# Shaping a nanobody against an LprI-like domain

The starting design is a nanobody, a single antibody domain with three binding loops (CDR1, CDR2 and CDR3), and the model cannot place it on the target with confidence. That target is a lysozyme inhibitor LprI-like N-terminal domain-containing protein from Gammaproteobacteria, possibly represented here by just one domain. All structures and binding effects below are computed predictions, not experimental measurements.

Target sequence: MMLKFVIYSALSFVISLVHASDMKMADNCTMSGSQADMTECAAQQHHKQKVILNNAFEEVLAIAKSKNQGFGPQIDNIQSSQNAWEQYAEQDCQLLMTWGGSIASMQYHLCMTEHYKQRQKSIQAYICHPALGPCTQ

Starting nanobody: QVQLVESGGGLVQPGGSLRLSCAASGFTFRDYAMNWYRQVPGQGLEWVTSILNNGNTLYADSVKGRFTVSRDNPKSTVSLQMNSLKPEDTGVYYCMAMGERWYTDKHWGQGTQVTVSS

Predicted structure:
Amino acid sequence: MMLKFVIYSALSFVISLVHASDMKMADNCTMSGSQADMTECAAQQHHKQKVILNNAFEEVLAIAKSKNQGFGPQIDNIQSSQNAWEQYAEQDCQLLMTWGGSIASMQYHLCMTEHYKQRQKSIQAYICHPALGPCTQ
Amino acid sequence: QVQLVESGGGLVQPGGSLRLSCAASGFTFRDYAMNWYRQVPGQGLEWVTSILNNGNTLYADSVKGRFTVSRDNPKSTVSLQMNSLKPEDTGVYYCMAMGERWYTDKHWGQGTQVTVSS
């Protein structure tokens, strides 16, 4: 019982929250039809990934706070990194809109979706270092 | 001036139901994704459910099938119907609004206590 609670409190919440975030979102529109239909579908994917990343980030912050280590990534720096990443991602994807045309908004949304997916993976490095043991997700 | 106020928490027996509400003001509600999180005693913050701008919903596996989120844009409210409640659902439930600028445009409510006691 006590050992199960320790394991549960240490890393099991990361696995549960990340698992919920990694589960299929049953909101699948189809990238087909008119340009307006495809743009709306891309926008839904973008907003879905925004929620998924927020979940993963709040979990990362919670785990980082609970570990309370005197080394490795600190809470203030994790938060600053996320803010800088958001600004970069928005500006990077806004460049695609400068080509114009009816696909511009769709391209922006698809670009942002990919940035969110990659960021979800990269933030795990803030709470886990392979040299300190297996990273439980 | 952004304000989120949760209500509807309380004490309920296992298997019972509660309906939480979150009243929002100070922003254009229809433009925000609305989220429910919970703080479980002795544990971190846990995502429960989200409802997107377009009405699409997302659920954590632990609540799927038991909880239903909805929004009323004219009244600037989001609601969480919680059925078949378990002791594991005990916690402080927070409403969170997430705007266009994801990280810098997040707003949290004060929370409402839900206690499921056998």

Residues are numbered sequentially along each chain, not by an antibody scheme. Mutations always belong to the nanobody, and each design is built from and compared with the current lead, initially the starting design.

## N54T + N56S

What happens when two CDR2 asparagines become threonine and serine?

Result: The pair is predicted to be very helpful, and this design becomes the current lead. A confident pose appears, in which the nanobody's T54 and S56 both hydrogen bond to and rest against target E40, while S56 does the same with target Q44. Short hydroxyl side chains are natural donors for a carboxylate, which may explain the gain, though neither mutation is tested alone.

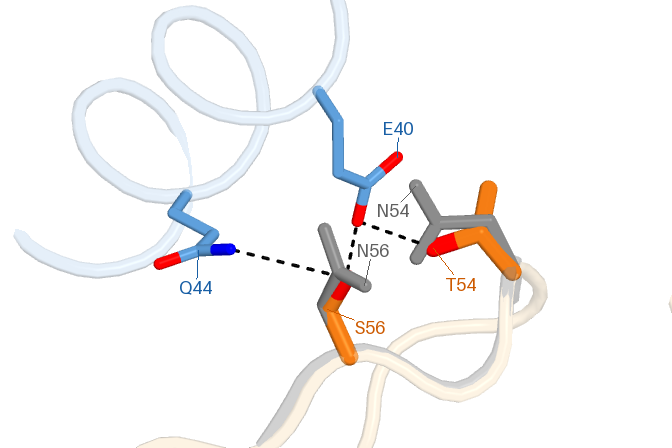
N54T and N56S near target E40 and Q44, with the old binder laid onto the new pose; old side chains are gray, new ones orange and target residues blue. The close-ups each come from a single predicted structure, whose polar contacts are dashed; the text follows the consensus of the predictions, so the two can differ.

## W102G

How does the design fare with glycine in place of a CDR3 tryptophan?

Result: W102G is predicted to be helpful and is carried forward. The tryptophan lay against target K50, L53, N54, F57 and Y116 and hydrogen bonded to Y116. Glycine gives all that up, but keeps a backbone hydrogen bond to target E86 and adds one to target N54. Nearby, the nanobody's T104 gains side-chain and backbone bonds to E86, although its Y103 leaves target Q79. Removing the ring probably lets the loop's backbone settle against the helical surface.

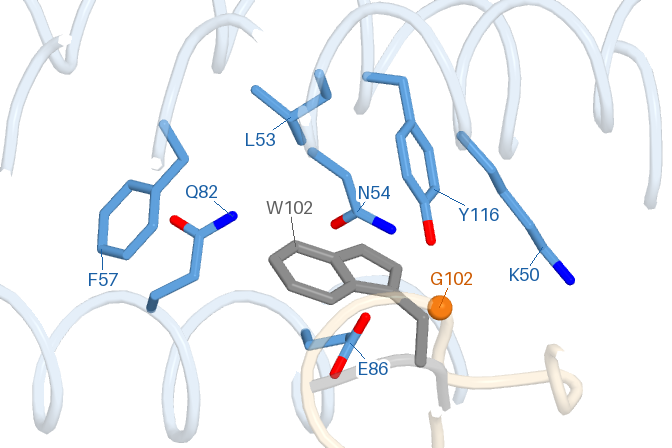
W102G with target K50, L53, N54, F57, Q82, E86 and Y116.

## R30G + R101L

What follows from replacing arginines in CDR1 and CDR3 with glycine and leucine?

Result: The prediction is that the pair is helpful, so both mutations join the current lead. Nanobody position 30 has no stable contact before or after. R101 touched target E86, Q87 and E90 and formed a salt bridge with E90, whereas leucine simply rests on E86 and E90, perhaps on their nonpolar stems. Salt bridges from nanobody E100 to target K50 and nanobody K106 to target E58 also disappear. These contacts do not explain the gain, and neither mutation can be credited separately.

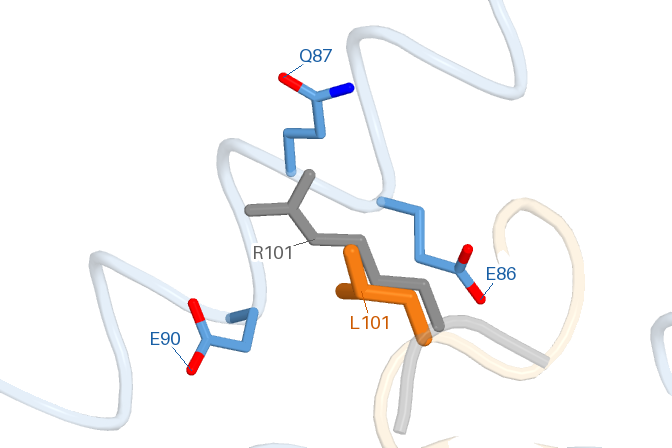
R101L beside target E86, Q87 and E90.

## G102Y + T104I

What is the effect of tyrosine and isoleucine at these CDR3 positions?

Result: Together they are predicted to be harmful, and the current lead stays. Tyrosine still hydrogen bonds to target N54 and E86, and now leans on N54. Isoleucine touches target N83 and Q87 but, lacking a hydroxyl, cannot reproduce threonine's side-chain bonds to N83 and E86; the backbone bond to E86 goes too. Either the lost bonds or renewed bulk at nanobody position 102 could be responsible.

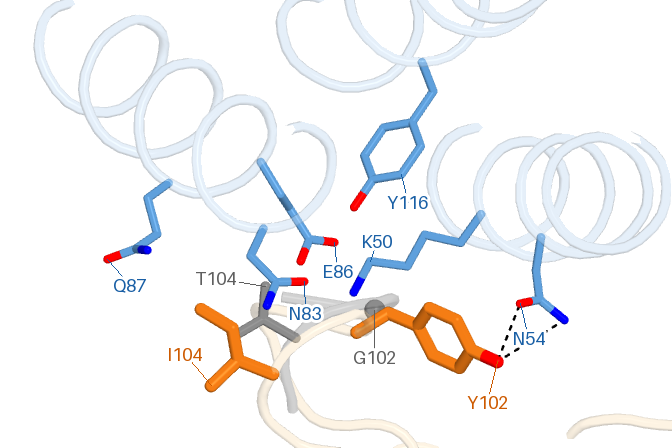
G102Y and T104I with target K50, N54, N83, E86, Q87 and Y116.

## Y103N + T104N

How do two neighbouring asparagines in CDR3 perform?

Result: This combination is predicted to be very harmful and is dropped. The nanobody's N103 keeps the backbone bond to target E86 but loses the tyrosine's contact with target F57, Q82 and N83. Its N104 still hydrogen bonds to E86 and reaches the backbone of N83. The missing aromatic ring is therefore a plausible cause, though nanobody E100 also leaves target Y108 and approaches the like-charged target E90.

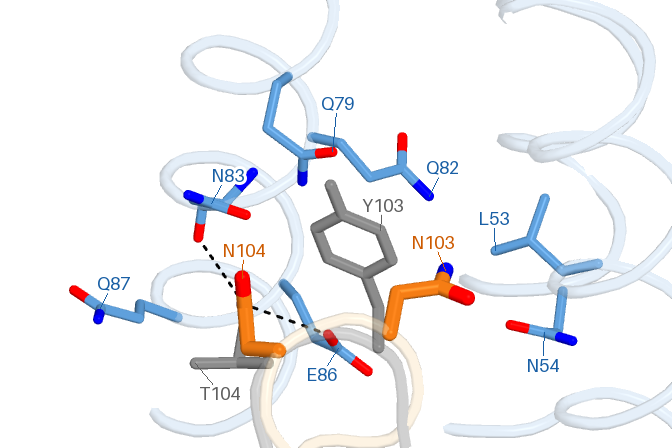
Y103N and T104N with target L53, N54, Q79, Q82, N83, E86 and Q87.

## T54Y + Y59F

What happens when CDR2 takes a tyrosine at 54 and a phenylalanine at 59?

Result: The model predicts a harmful effect, so neither is kept. Unlike threonine, the nanobody's Y54 finds no lasting partner, losing the hydrogen bond to target E40, and its S56 loses the bond to target Q44. Nanobody F59 preserves the backbone pairing with target A26 and adds a backbone bond to target D27. The damage seems likelier to come from position 54, where a large ring may hold its hydroxyl too far out.

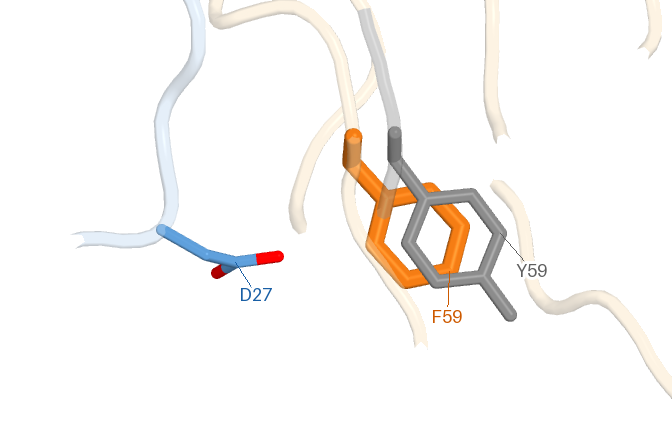
Y59F next to target D27.

## G99N

What does an asparagine do in place of this CDR3 glycine?

Result: On its own, G99N is predicted to be very harmful, and it is set aside. The backbone bond to target K50 survives, but the new side chain gains no partner. Nanobody E100 loses its hydrogen bond to target Y108, and framework residue D61 loses contacts with target A26. The loop may need a backbone shape that glycine adopts most easily.

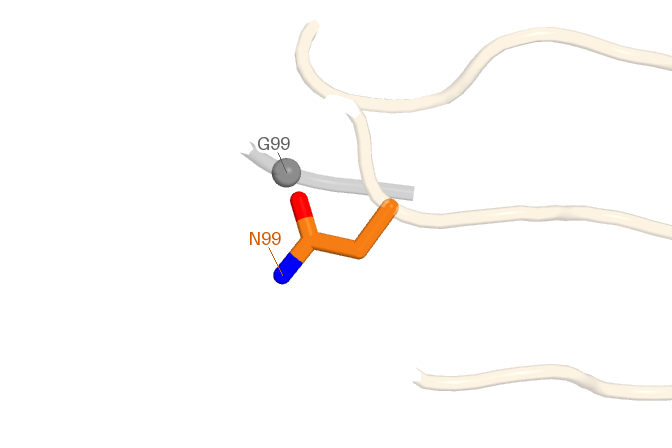
G99N, with no target residue close enough to be drawn.

## T54I + Y103K

How does isoleucine in CDR2 combine with lysine in CDR3?

Result: A harmful outcome is predicted, leaving the current lead in place. Isoleucine cannot make threonine's hydrogen bond and only grazes target E40 and A43. Lysine abandons the tyrosine's contacts with target F57, Q82, N83 and E86, merely brushing target K50. The pose shifts, and with both sites weakened the cost cannot be assigned to either.

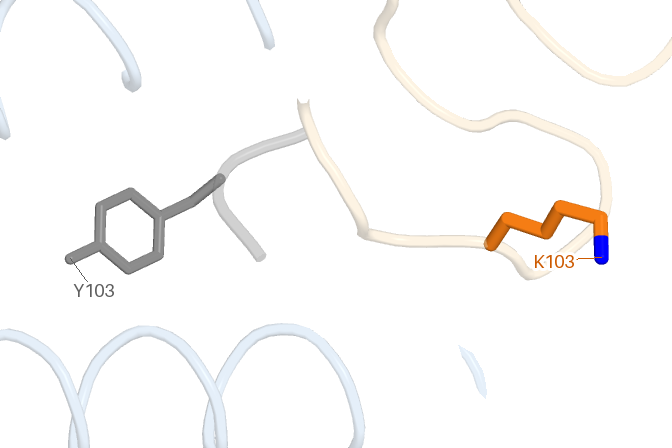
Y103K, with the old binder laid onto the new pose and no target residue close enough to be drawn.

## L58F + L101K

What if a CDR2 leucine becomes phenylalanine and a CDR3 leucine becomes lysine?

Result: These mutations are predicted to be very harmful together and are not retained. Phenylalanine keeps leucine's contact with target H47 and K48 but loses Q44, and the neighbouring nanobody Y59 no longer pairs with the backbone of target A26. Lysine looks suited to target E86 and E90, yet it forms no salt bridge and hardly reaches E86. Opposite charges evidently do not guarantee a contact.

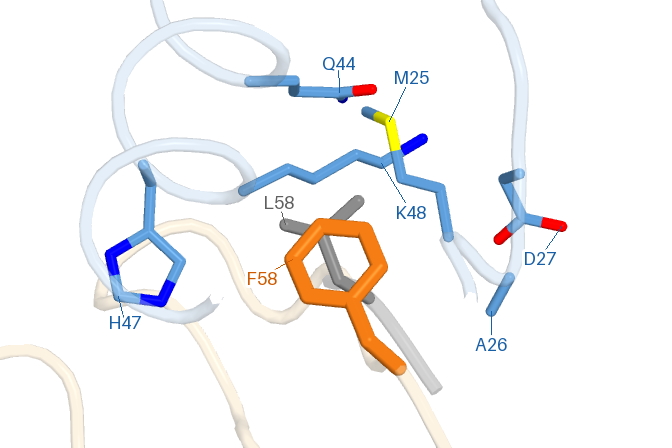
L58F with target M25, A26, D27, Q44, H47 and K48.

## S50P + T104Q

What comes of proline in CDR2 alongside glutamine in CDR3?

Result: The pair is predicted to be very harmful and is discarded. No confident pose remains, so the new contacts cannot be read. In the current lead, nanobody S50 hydrogen bonds to target H47, and T104 to target N83 and E86. Proline has no hydroxyl and may distort the backbone, while glutamine may be too long; either could contribute.

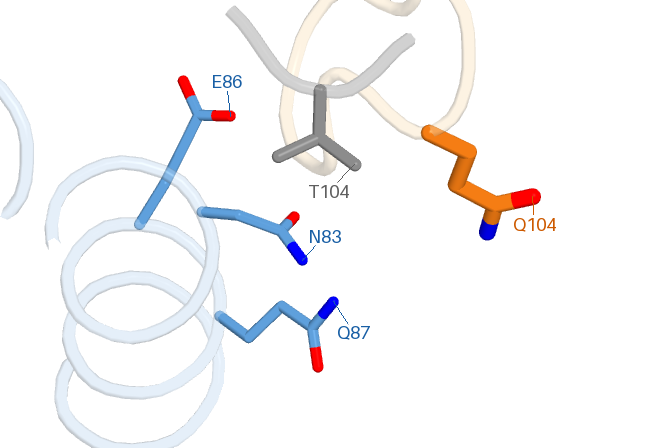
T104Q near target N83, E86 and Q87, with the variant laid onto the earlier design's pose.

## G102Y + T104H

How does tyrosine at 102 fare with histidine as its CDR3 partner?

Result: This pairing is predicted to be harmful, so the current lead is unchanged. Tyrosine lies against target E86, Q87 and E90, without glycine's backbone bonds to target N54 and E86. Histidine touches target N83 and keeps a side-chain bond to E86, but loses threonine's other hydrogen bonds. As with the tryptophan and the earlier tyrosine, a ring at nanobody position 102 may be too bulky, though histidine's share is unknown.

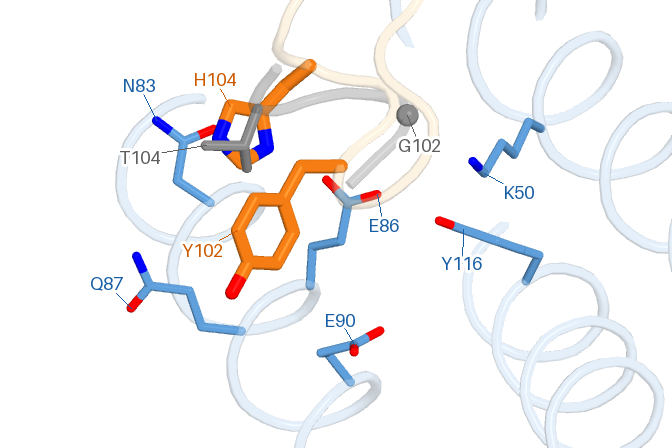
G102Y and T104H with target K50, N83, E86, Q87, E90 and Y116.

## L101Y + Y103D

What happens when CDR3 takes tyrosine at 101 and aspartate at 103?

Result: The predicted effect is very harmful, and both are left behind. The pose shifts, with nanobody Y101 touching target E86 and Q87 rather than E86 and E90. Aspartate stays against target F57 and Q82, even hydrogen bonding to Q82, but brings a negative charge close to E86. Repulsion may contribute, although this pair cannot separate it from the effect of L101Y.

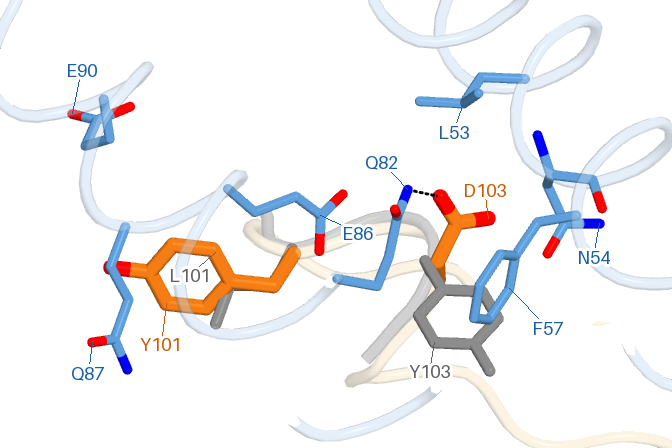
L101Y and Y103D with target L53, N54, F57, Q82, E86, Q87 and E90, the old binder laid onto the new pose.

## L52A

What is the effect of trimming this CDR2 leucine to alanine?

Result: L52A alone is predicted to be very harmful and is not adopted. Leucine spans target A43, Q44 and H47, while alanine reaches only H47. The nanobody's N35 and S50 also lose their hydrogen bonds to H47. Leucine probably both fills space along this helix and steadies the polar contacts beside it.

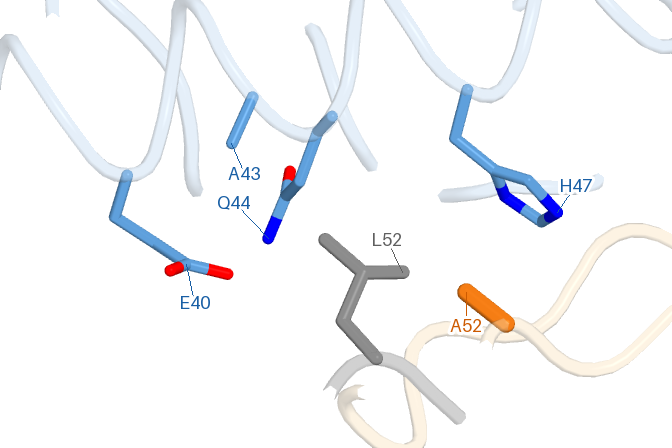
L52A with target E40, A43, Q44 and H47.

## T54D + Y103Q

How does the design respond to aspartate in CDR2 and glutamine in CDR3?

Result: The two are predicted to be very harmful, and the current lead stands. The nanobody adopts a different pose. Aspartate loses threonine's hold on target E40, which would be expected to repel it, and only skims target Q44. Glutamine replaces the tyrosine's contacts around target F57 and E86 with a backbone bond to target K50. Either loss could have prompted the move.

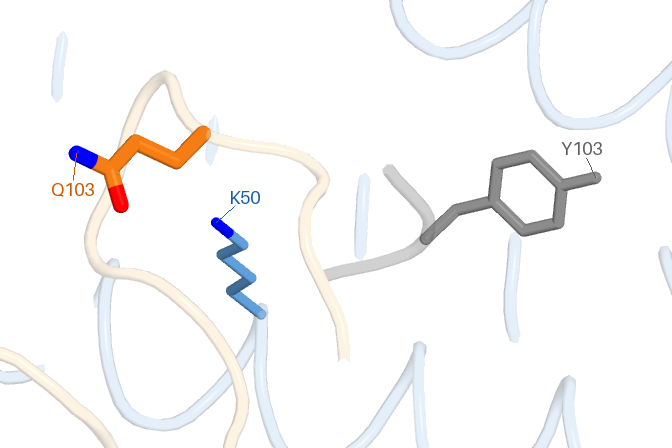
Y103Q near target K50, with the old binder laid onto the new pose.

## L101Y

What does this CDR3 tyrosine do by itself?

Result: Even alone, it is predicted to be very harmful, so leucine stays. The pose shifts as the ring leaves target E86 and lies against E90 and Y108, while nanobody E100 loses its hydrogen bond and contact with Y108. The ring may displace its neighbour. This mutation could also account for the outcome of L101Y + Y103D without any cost from aspartate.

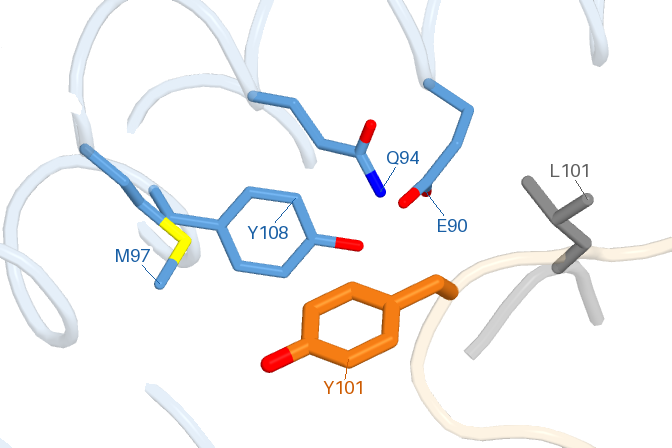
L101Y with target E90, Q94, M97 and Y108, the old binder laid onto the new pose.

## L52M + Y103D

What follows when methionine in CDR2 accompanies aspartate in CDR3?

Result: The combination is predicted to be very harmful and is not carried forward. Methionine covers target A43, Q44 and H47 just as leucine did. Aspartate, by contrast, keeps none of the tyrosine's contacts, and nanobody D61 loses its bonds to the backbone of target K24 and A26. Y103D is the likelier cause, though it is not isolated.

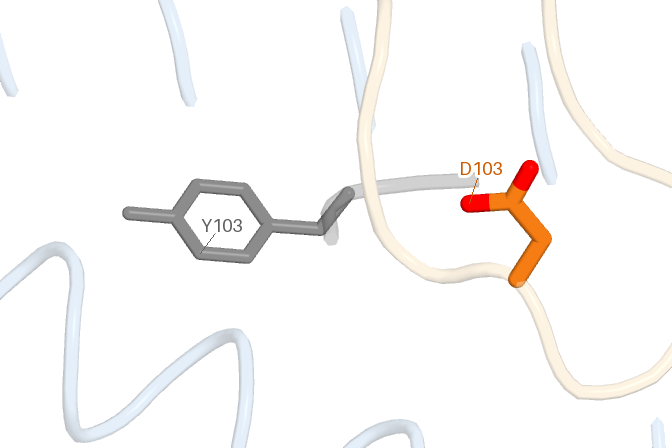
Y103D, with the old binder laid onto the new pose and no target residue close enough to be drawn.

## The best design

The best design carries R30G + N54T + N56S + R101L + W102G. It has a confident modelled interface and is predicted to be a large improvement on the start.

Final nanobody: QVQLVESGGGLVQPGGSLRLSCAASGFTFGDYAMNWYRQVPGQGLEWVTSILNTGSTLYADSVKGRFTVSRDNPKSTVSLQMNSLKPEDTGVYYCMAMGELGYTDKHWGQGTQVTVSS

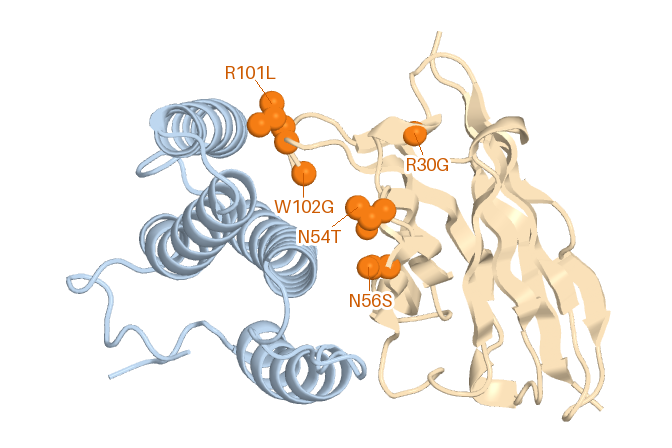
The whole final complex, with the target pale blue, the binder pale orange and side chains that differ from the start as orange spheres.

## What this target wants from a binder

Along the target helix bearing E40, Q44 and H47, the predictions favor short hydroxyl side chains at nanobody positions 54 and 56, with leucines at 52 and 58 covering the adjoining surface. Nanobody N35 and S50 hydrogen bond to target H47. Beside this patch, nanobody Y59 and D61 pair with the backbone of the target's K24–A26 loop, and nanobody K64 forms a salt bridge with target D27.

In CDR3, they favor glycine at 99 and 102, whose backbones bond to target K50, N54 and E86. Nanobody E100 bonds to target Y108, a compact leucine at 101 rests on target E86 and E90, tyrosine at 103 covers target F57, Q82 and N83, and threonine at 104 bonds to target N83 and E86.

The clearest things to avoid, each tested singly, are alanine at nanobody position 52, asparagine at 99, tyrosine at 101 and tryptophan at 102. The predictions also disfavor replacing the nanobody's T54, Y103 or T104, or placing acidic side chains near target E40 and E86, although that evidence comes only from paired mutations.